# Nanobody edits against a Pseudoclavibacter carrier domain-containing protein

The target was a carrier domain-containing protein from an unclassified Pseudoclavibacter, possibly a single domain of it.

Target sequence: MACSRRHIRRAGERSPMFPRDPDISALQQVVATALKNDDPSSIDPAEDVFDQGLDSLSTMEIVQRARDAGYTVTYMDLLEASTLGEWVEVLREHAPSSGV

Starting nanobody, numbered sequentially along the chain: QVQLQESGGGLVQPGGSLRLSCAASGFTDNSDVAGWFRQAPGKEREFVAASVLSDDLTNYADSVKGRFTISTDNAKNTVYLQMNSLNSGDTAVYYCAALLIRPDGDGRYERITYWGQGTQVTVSS

All structures and outcomes below were computed and have not been verified by measurement.

## Mutant 1: S54G/R108S

With S54G/R108S, the binder was expected to bind much more tightly than the starting design. Position 54 in CDR2 made no stable contact as either serine or glycine. In CDR3, Arg108 had grazed the target's Glu47, Asp48 and Asp51, while Ser108 only brushed Asp48. Elsewhere, the binder's Val33 and Phe37 gained the target's Tyr75, and its Ile101 gained Leu79. The loops may have settled better against this hydrophobic surface, but neither edit could be credited alone. This mutant became the baseline.

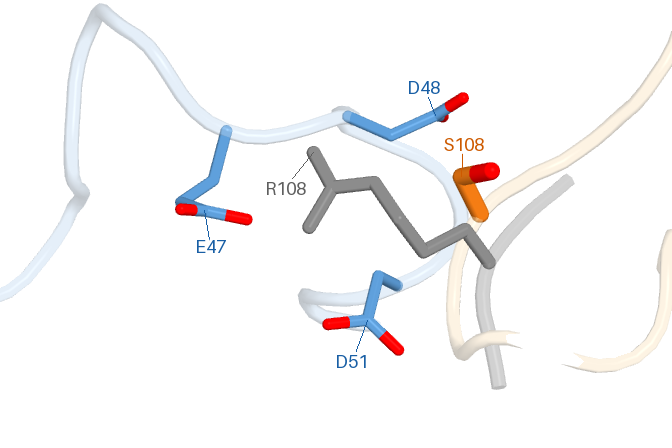
R108S beside the target's Glu47, Asp48 and Asp51, with the old side chain gray, the new one orange and target residues blue. Throughout, dashed lines are the polar contacts of just the one model drawn; the description keeps to bonds found in a majority of the models.

## Mutant 2: R111P

Against the baseline, R111P lowered predicted affinity sharply. Arg111 in CDR3 had formed a salt bridge with the target's Asp48, hydrogen-bonded to Ser82 and the Leu79 backbone, and rested against Glu80 and Ala81. Proline made only nonpolar contact with Phe50 and Leu79, and the pose shifted. A new salt bridge from the binder's Asp62 to the target's Arg67 evidently did not make up for the lost polar network. Arg111 stayed.

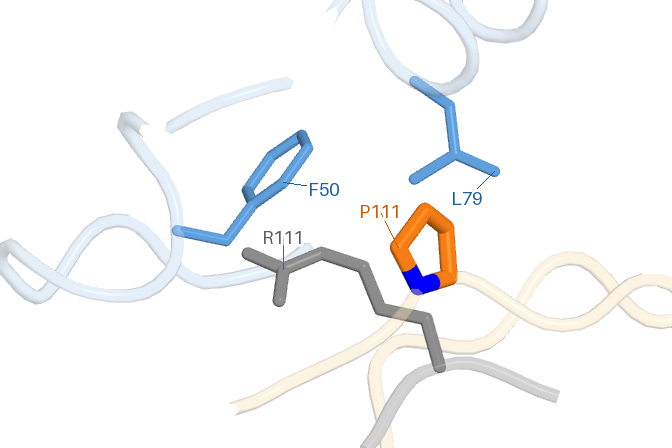
R111P near the target's Phe50 and Leu79, with the old binder laid onto the new pose.

## Mutant 3: L57S

The predicted effect of L57S on binding was detrimental. The binder's Leu57, in CDR2, had lain against the target's own Leu57 and Met60. Serine kept only Met60, and the binder's Thr113 and Trp115 lost the target's Met76. A short polar side chain probably covered too little of this hydrophobic helix face, and the edit was dropped.

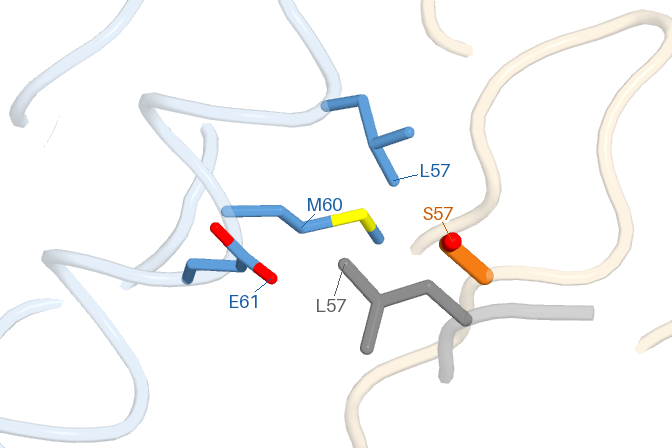
L57S with the target's Leu57, Met60 and Glu61.

## Mutant 4: L57M

With L57M, the binder was expected to bind more tightly. Methionine kept leucine's contacts with the target's Leu57 and Met60 and extended to Glu61 and Gln64, although the binder's Arg111 lost Ala81. Taken with the serine result, this suggested that the site rewards a long, flexible, nonpolar side chain lying along the helix. Met57 joined the baseline.

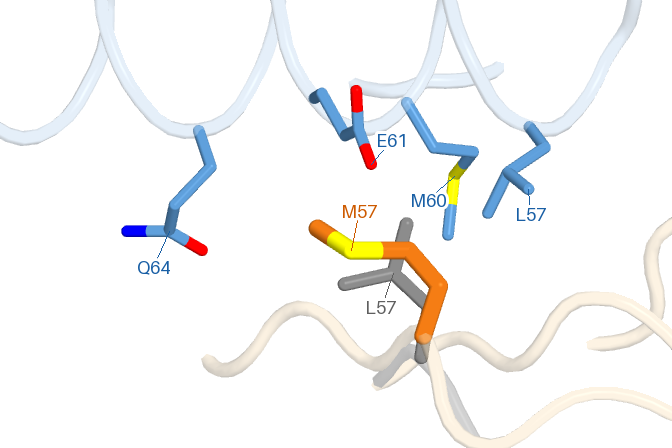
L57M with the target's Leu57, Met60, Glu61 and Gln64.

## Mutant 5: R111V

Relative to the baseline, R111V greatly reduced predicted affinity. No reliable pose emerged, so valine's contacts could not be read. Like proline, it lacks the reach and charge for the target's Asp48, and its side chain cannot hydrogen-bond to Ser82 or the Leu79 backbone. That shared deficit plausibly explained both results. Arginine was retained.

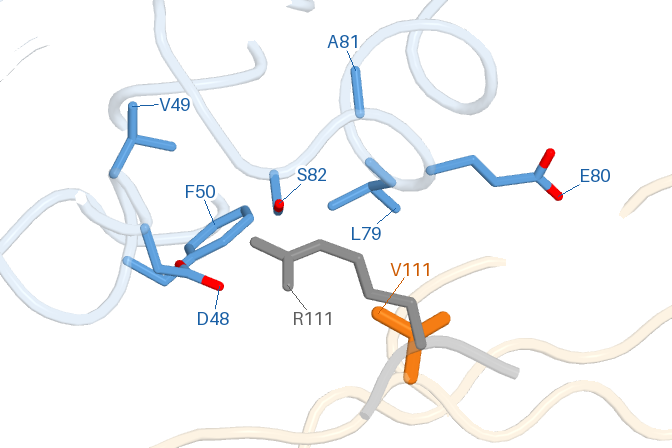
R111V with target residues including Asp48, Leu79, Glu80 and Ser82.

## Mutant 6: A50L

The computed effect of A50L on binding was strongly detrimental. Ala50 in CDR2 had touched the target's Tyr75, and leucine added Met60 and Met76. However, the binder's Val33 lost both Met60 and Tyr75, and its Ser31 lost a backbone hydrogen bond to the target's Ser56. The larger side chain seemed to act as a wedge, gaining contacts at the expense of CDR1. Ala50 remained.

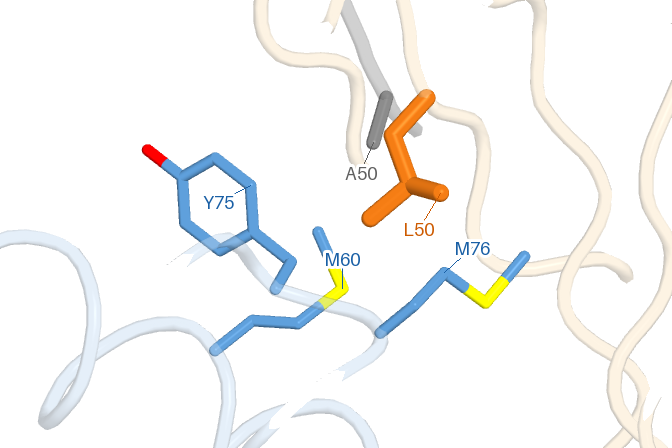
A50L with the target's Met60, Tyr75 and Met76.

## Mutant 7: S31Q

With S31Q, the binder was expected to bind about as tightly as before. Glutamine preserved the backbone hydrogen bond from this CDR1 position to the target's Ser56, added further hydrogen bonding to that residue, and touched the target's Asp55. These additions brought no clear gain, perhaps because bonds to a flexible polar side chain largely replace bonds to water. The baseline kept Ser31.

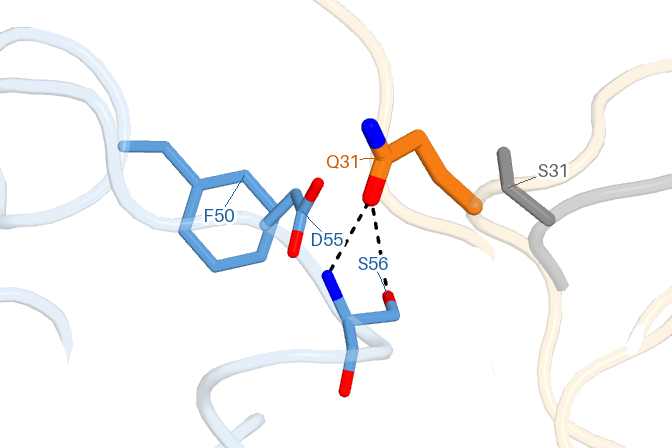
S31Q with the target's Phe50, Asp55 and Ser56.

## Mutant 8: I101F

Compared with the baseline, I101F cut predicted affinity severely. Ile101 in CDR3 had nestled against the target's Phe50 and Leu79, whereas the phenylalanine mutant could not be placed with confidence. Both side chains are hydrophobic, so the size and rigidity of the ring were the likelier problem. The edit was discarded.

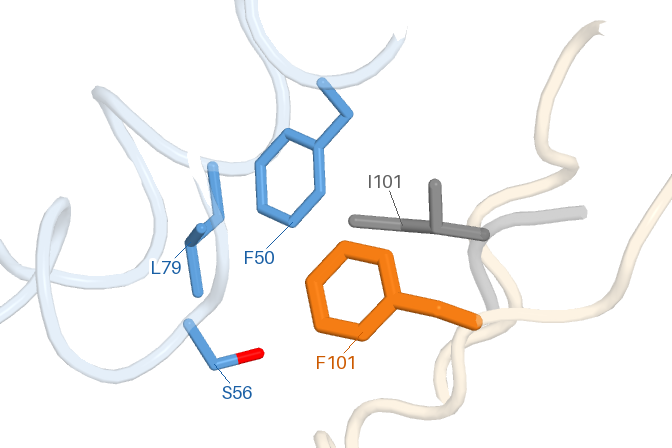
I101F with the target's Phe50, Ser56 and Leu79.

## Mutant 9: S31G/L99R

The modelled effect of S31G/L99R on binding was highly unfavorable, and no dependable pose was found. The binder's Ser31 had bonded through its backbone to the target's Ser56, and Leu99 in CDR3 had contacted Leu79 and Glu80. Glycine may have loosened CDR1, or arginine may have brought charge into a largely nonpolar site despite the nearby Glu80. The two effects could not be separated, and neither edit was kept.

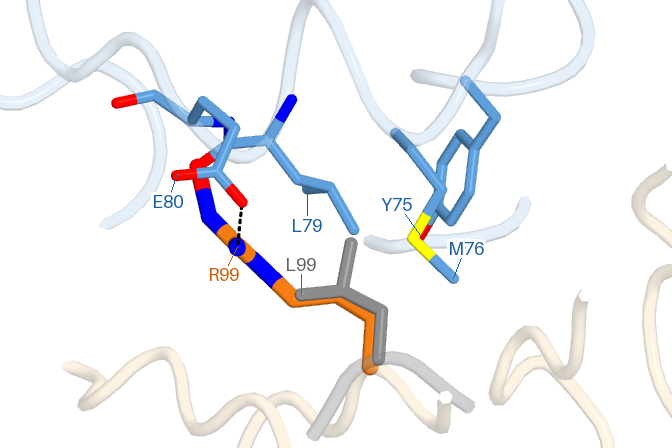
L99R with the target's Tyr75, Met76, Leu79 and Glu80.

## Mutant 10: L99F

With L99F, tighter binding was expected. Where leucine had met the target's Leu79 and Glu80, phenylalanine lay against Tyr75, Met76 and Leu79, a surface well matched to an aromatic ring. The binder's Ala50, Val52 and Arg111 gained the target's Met60, Leu57 and Phe50, respectively, while its Phe37 and Phe47 lost Tyr75 and its Val33 lost Leu79. Fuller coverage of the hydrophobic patch probably outweighed those losses. Phe99 entered the baseline.

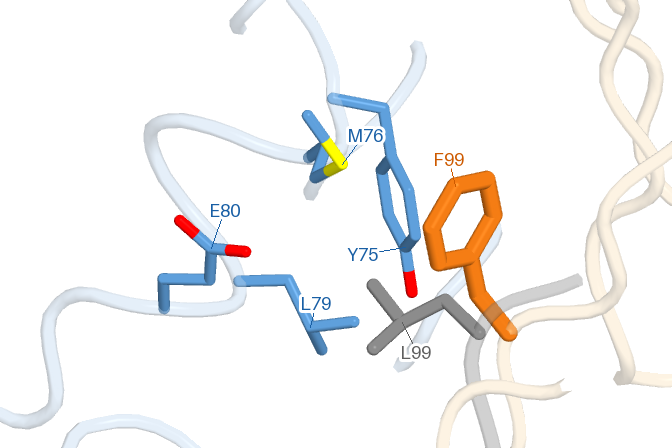
L99F with the target's Tyr75, Met76, Leu79 and Glu80.

## Mutant 11: S31Y/I101T

Measured against the baseline prediction, S31Y/I101T lowered affinity steeply and left the pose unresolved. Tyrosine added bulk where the binder's Ser31 had bonded to the target's Ser56. Threonine introduced a hydroxyl where Ile101 had met the nonpolar Phe50 and Leu79. Either change could have been responsible, and both were set aside.

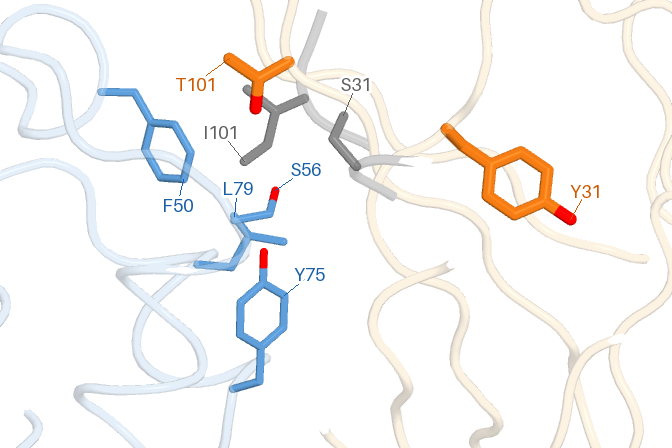
I101T and S31Y with the target's Phe50, Ser56, Tyr75 and Leu79.

## Mutant 12: V33M

The predicted effect of V33M on binding was markedly detrimental. Val33 in CDR1 had contacted the target's Met60 and Tyr75. Methionine kept both and reached Ser56, while the binder's Ala50 lost Met60. These modest changes did not explain so large a drop, though crowding in a snug site was possible. Val33 stayed.

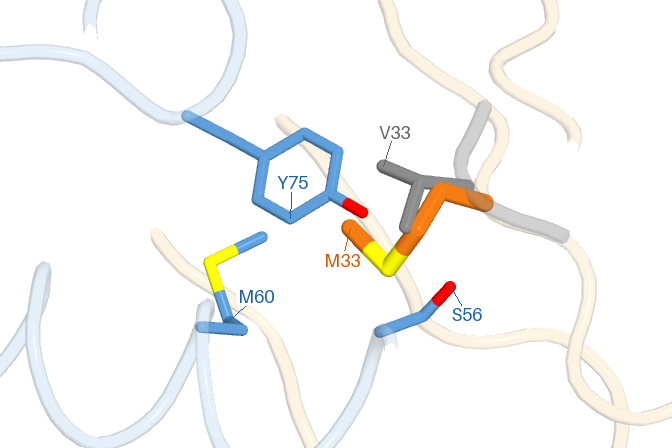
V33M with the target's Ser56, Met60 and Tyr75.

## Mutant 13: V33I/S51Y

With V33I/S51Y, the binder was expected to bind far less tightly. Like methionine, Ile33 added the target's Ser56 to the existing Met60 and Tyr75 contacts. In CDR2, Ser51 had skimmed Met60, while Tyr51 had no lasting contact with the target. Crowding at position 33 would fit both mutants, but tyrosine could also have disturbed the nanobody's own structure. The baseline was unchanged.

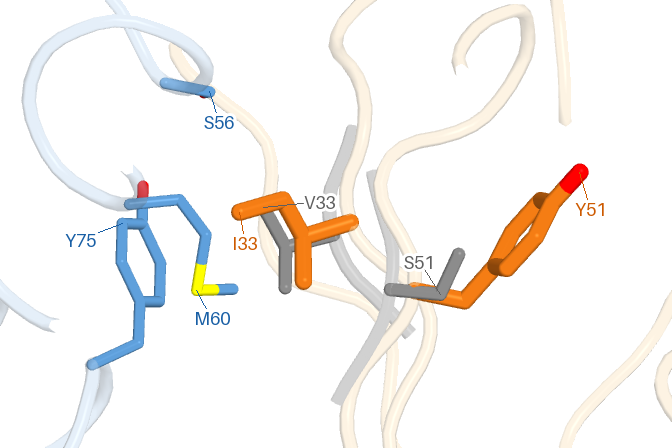
V33I and S51Y with the target's Ser56, Met60 and Tyr75.

## Mutant 14: D55S/F99L

Against the baseline, D55S/F99L lowered predicted affinity. The binder's Asp55, in CDR2, had leaned on the target's Leu57, which serine only grazed. Leu99 kept the target's Tyr75 and Leu79 but traded Met76 for Glu80, and several of the neighboring changes seen with L99F were reversed. The result agreed with a preference for Phe99, although D55S may have contributed. Neither edit was carried forward.

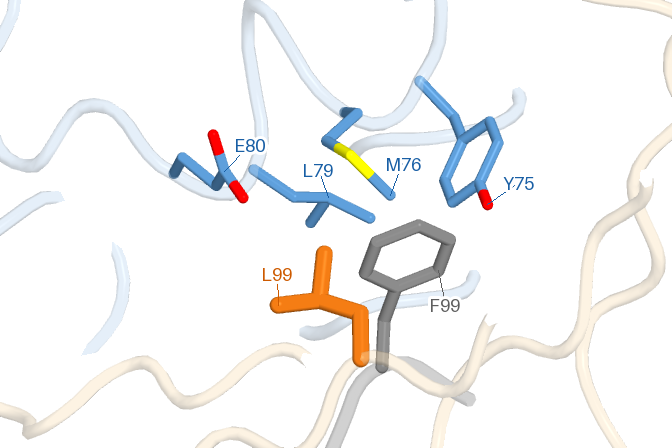
F99L with the target's Tyr75, Met76, Leu79 and Glu80.

## Mutant 15: I101Y

The computed effect of I101Y on binding was unfavorable. Tyrosine kept isoleucine's contact with the target's Phe50, lost Leu79, and hydrogen-bonded to Asp48 and Asp51. Those bonds may explain why it fared less badly than phenylalanine, but a ring again seemed a poor fit here. Ile101 remained.

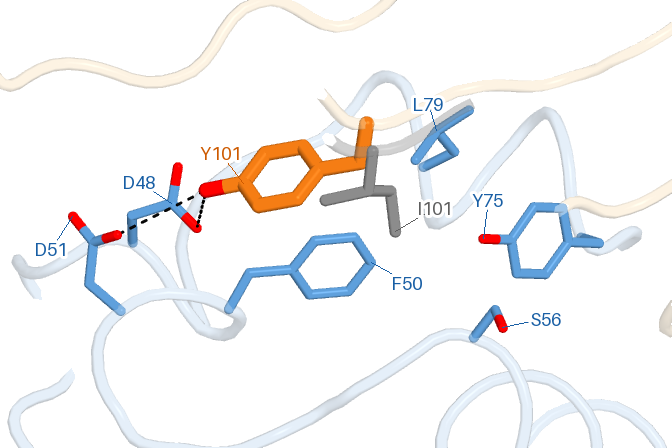
I101Y with target residues including Asp48, Phe50, Asp51 and Leu79.

## Mutant 16: I101V

With I101V, the binder was expected to bind about as tightly as the baseline. Valine held the target's Phe50 but no longer reached Leu79, and the binder's Tyr109 gained side-chain contact with Asp51. Losing Leu79 was therefore tolerable in itself, which suggested that a compact, branched, nonpolar shape mattered more. With no clear gain, isoleucine was kept.

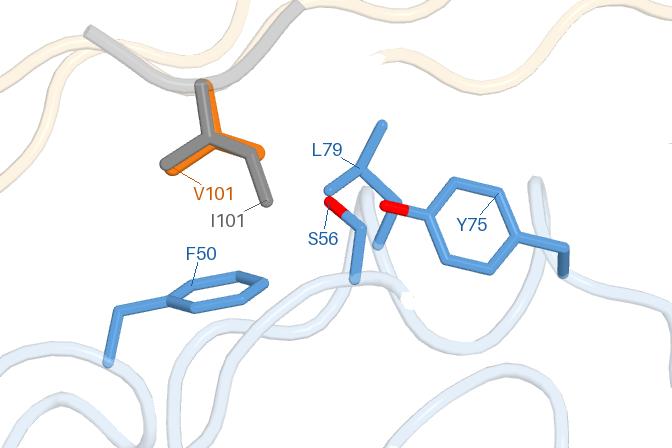
I101V with the target's Phe50, Ser56, Tyr75 and Leu79.

## Mutant 17: Y109M

Y109M kept predicted affinity near baseline. At this CDR3 position, tyrosine and methionine both rested on the target's Phe50 and made a backbone hydrogen bond to Asp51. The aromatic ring appeared dispensable as long as nonpolar contact and the backbone bond survived. The baseline retained Tyr109.

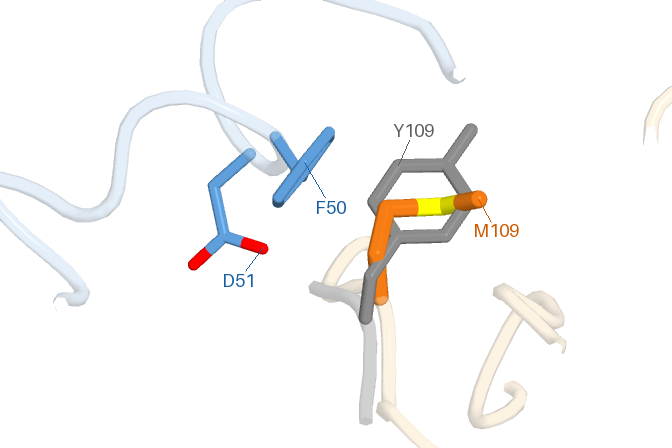
Y109M with the target's Phe50 and Asp51.

## Mutant 18: F99Y/S108W

The modelled effect of F99Y/S108W on binding was severely detrimental, with no trustworthy pose. Tyrosine added a hydroxyl where the binder's Phe99 had met the target's Tyr75, Met76 and Leu79. Tryptophan added considerable bulk where Ser108 had only brushed the target's Asp51. A buried hydroxyl or a distorted CDR3 were both plausible causes, and neither edit was adopted.

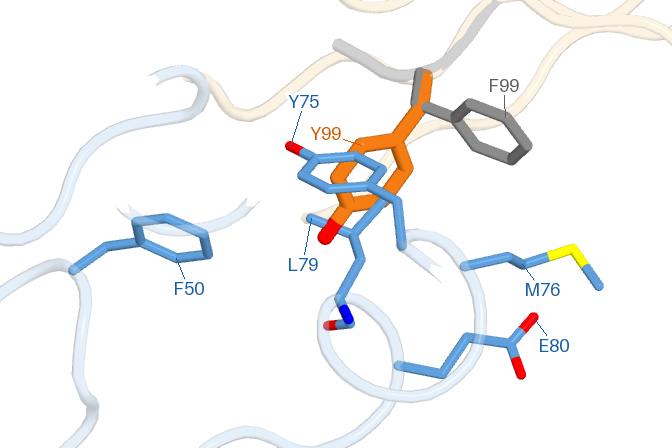
F99Y with the target's Phe50, Tyr75, Met76, Leu79 and Glu80, with the mutant laid onto the earlier design's pose.

## Final design: S54G/L57M/L99F/R108S

Mutant 10 was the best design overall. Its interface was modelled with confidence, and it was predicted to bind much more tightly than the starting nanobody.

Final sequence: QVQLQESGGGLVQPGGSLRLSCAASGFTDNSDVAGWFRQAPGKEREFVAASVLGDDMTNYADSVKGRFTISTDNAKNTVYLQMNSLNSGDTAVYYCAAFLIRPDGDGSYERITYWGQGTQVTVSS

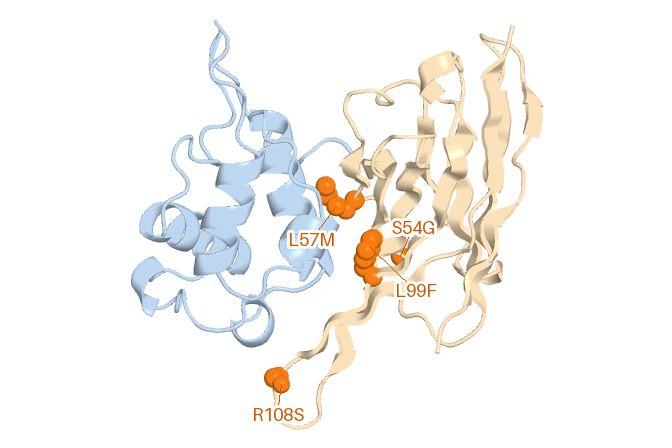
The whole final complex, with the target pale blue, the binder pale orange and side chains that differ from the start as orange spheres.

## What this target wants from a binder

The predictions favored close-fitting nonpolar coverage of the target's helices, supported by a polar anchor. That anchor was the binder's Arg111, whose long, charged side chain reached the target's Asp48 and the Leu79 backbone. Phenylalanine at binder position 99 suited the target's Tyr75, Met76 and Leu79, and methionine at 57 suited the stretch from Leu57 to Gln64. Against the target's Phe50, the predictions favored isoleucine or valine at 101 and accepted tyrosine or methionine at 109. Serine and glutamine at 31 both preserved the backbone bond to the target's Ser56. Gly54 and Ser108 were favored as a pair.

Other contacts in the final model were never tested by an edit. The binder's Phe37 and Trp115 met the target's Met76, its Asn59 hydrogen-bonded to Gln64, and its Phe47, Tyr60 and Asp62 engaged Arg67.

The predictions argued against short nonpolar replacements for Arg111, serine at 57, aromatic rings at 101, and added bulk at Ala50 or Val33 near the target's Met60 and Tyr75. Arginine and tyrosine at 99 were suspect, though each appeared only alongside another edit. Extra contacts alone did not raise predicted affinity, and a larger side chain seemed to help only where the surface had room for it.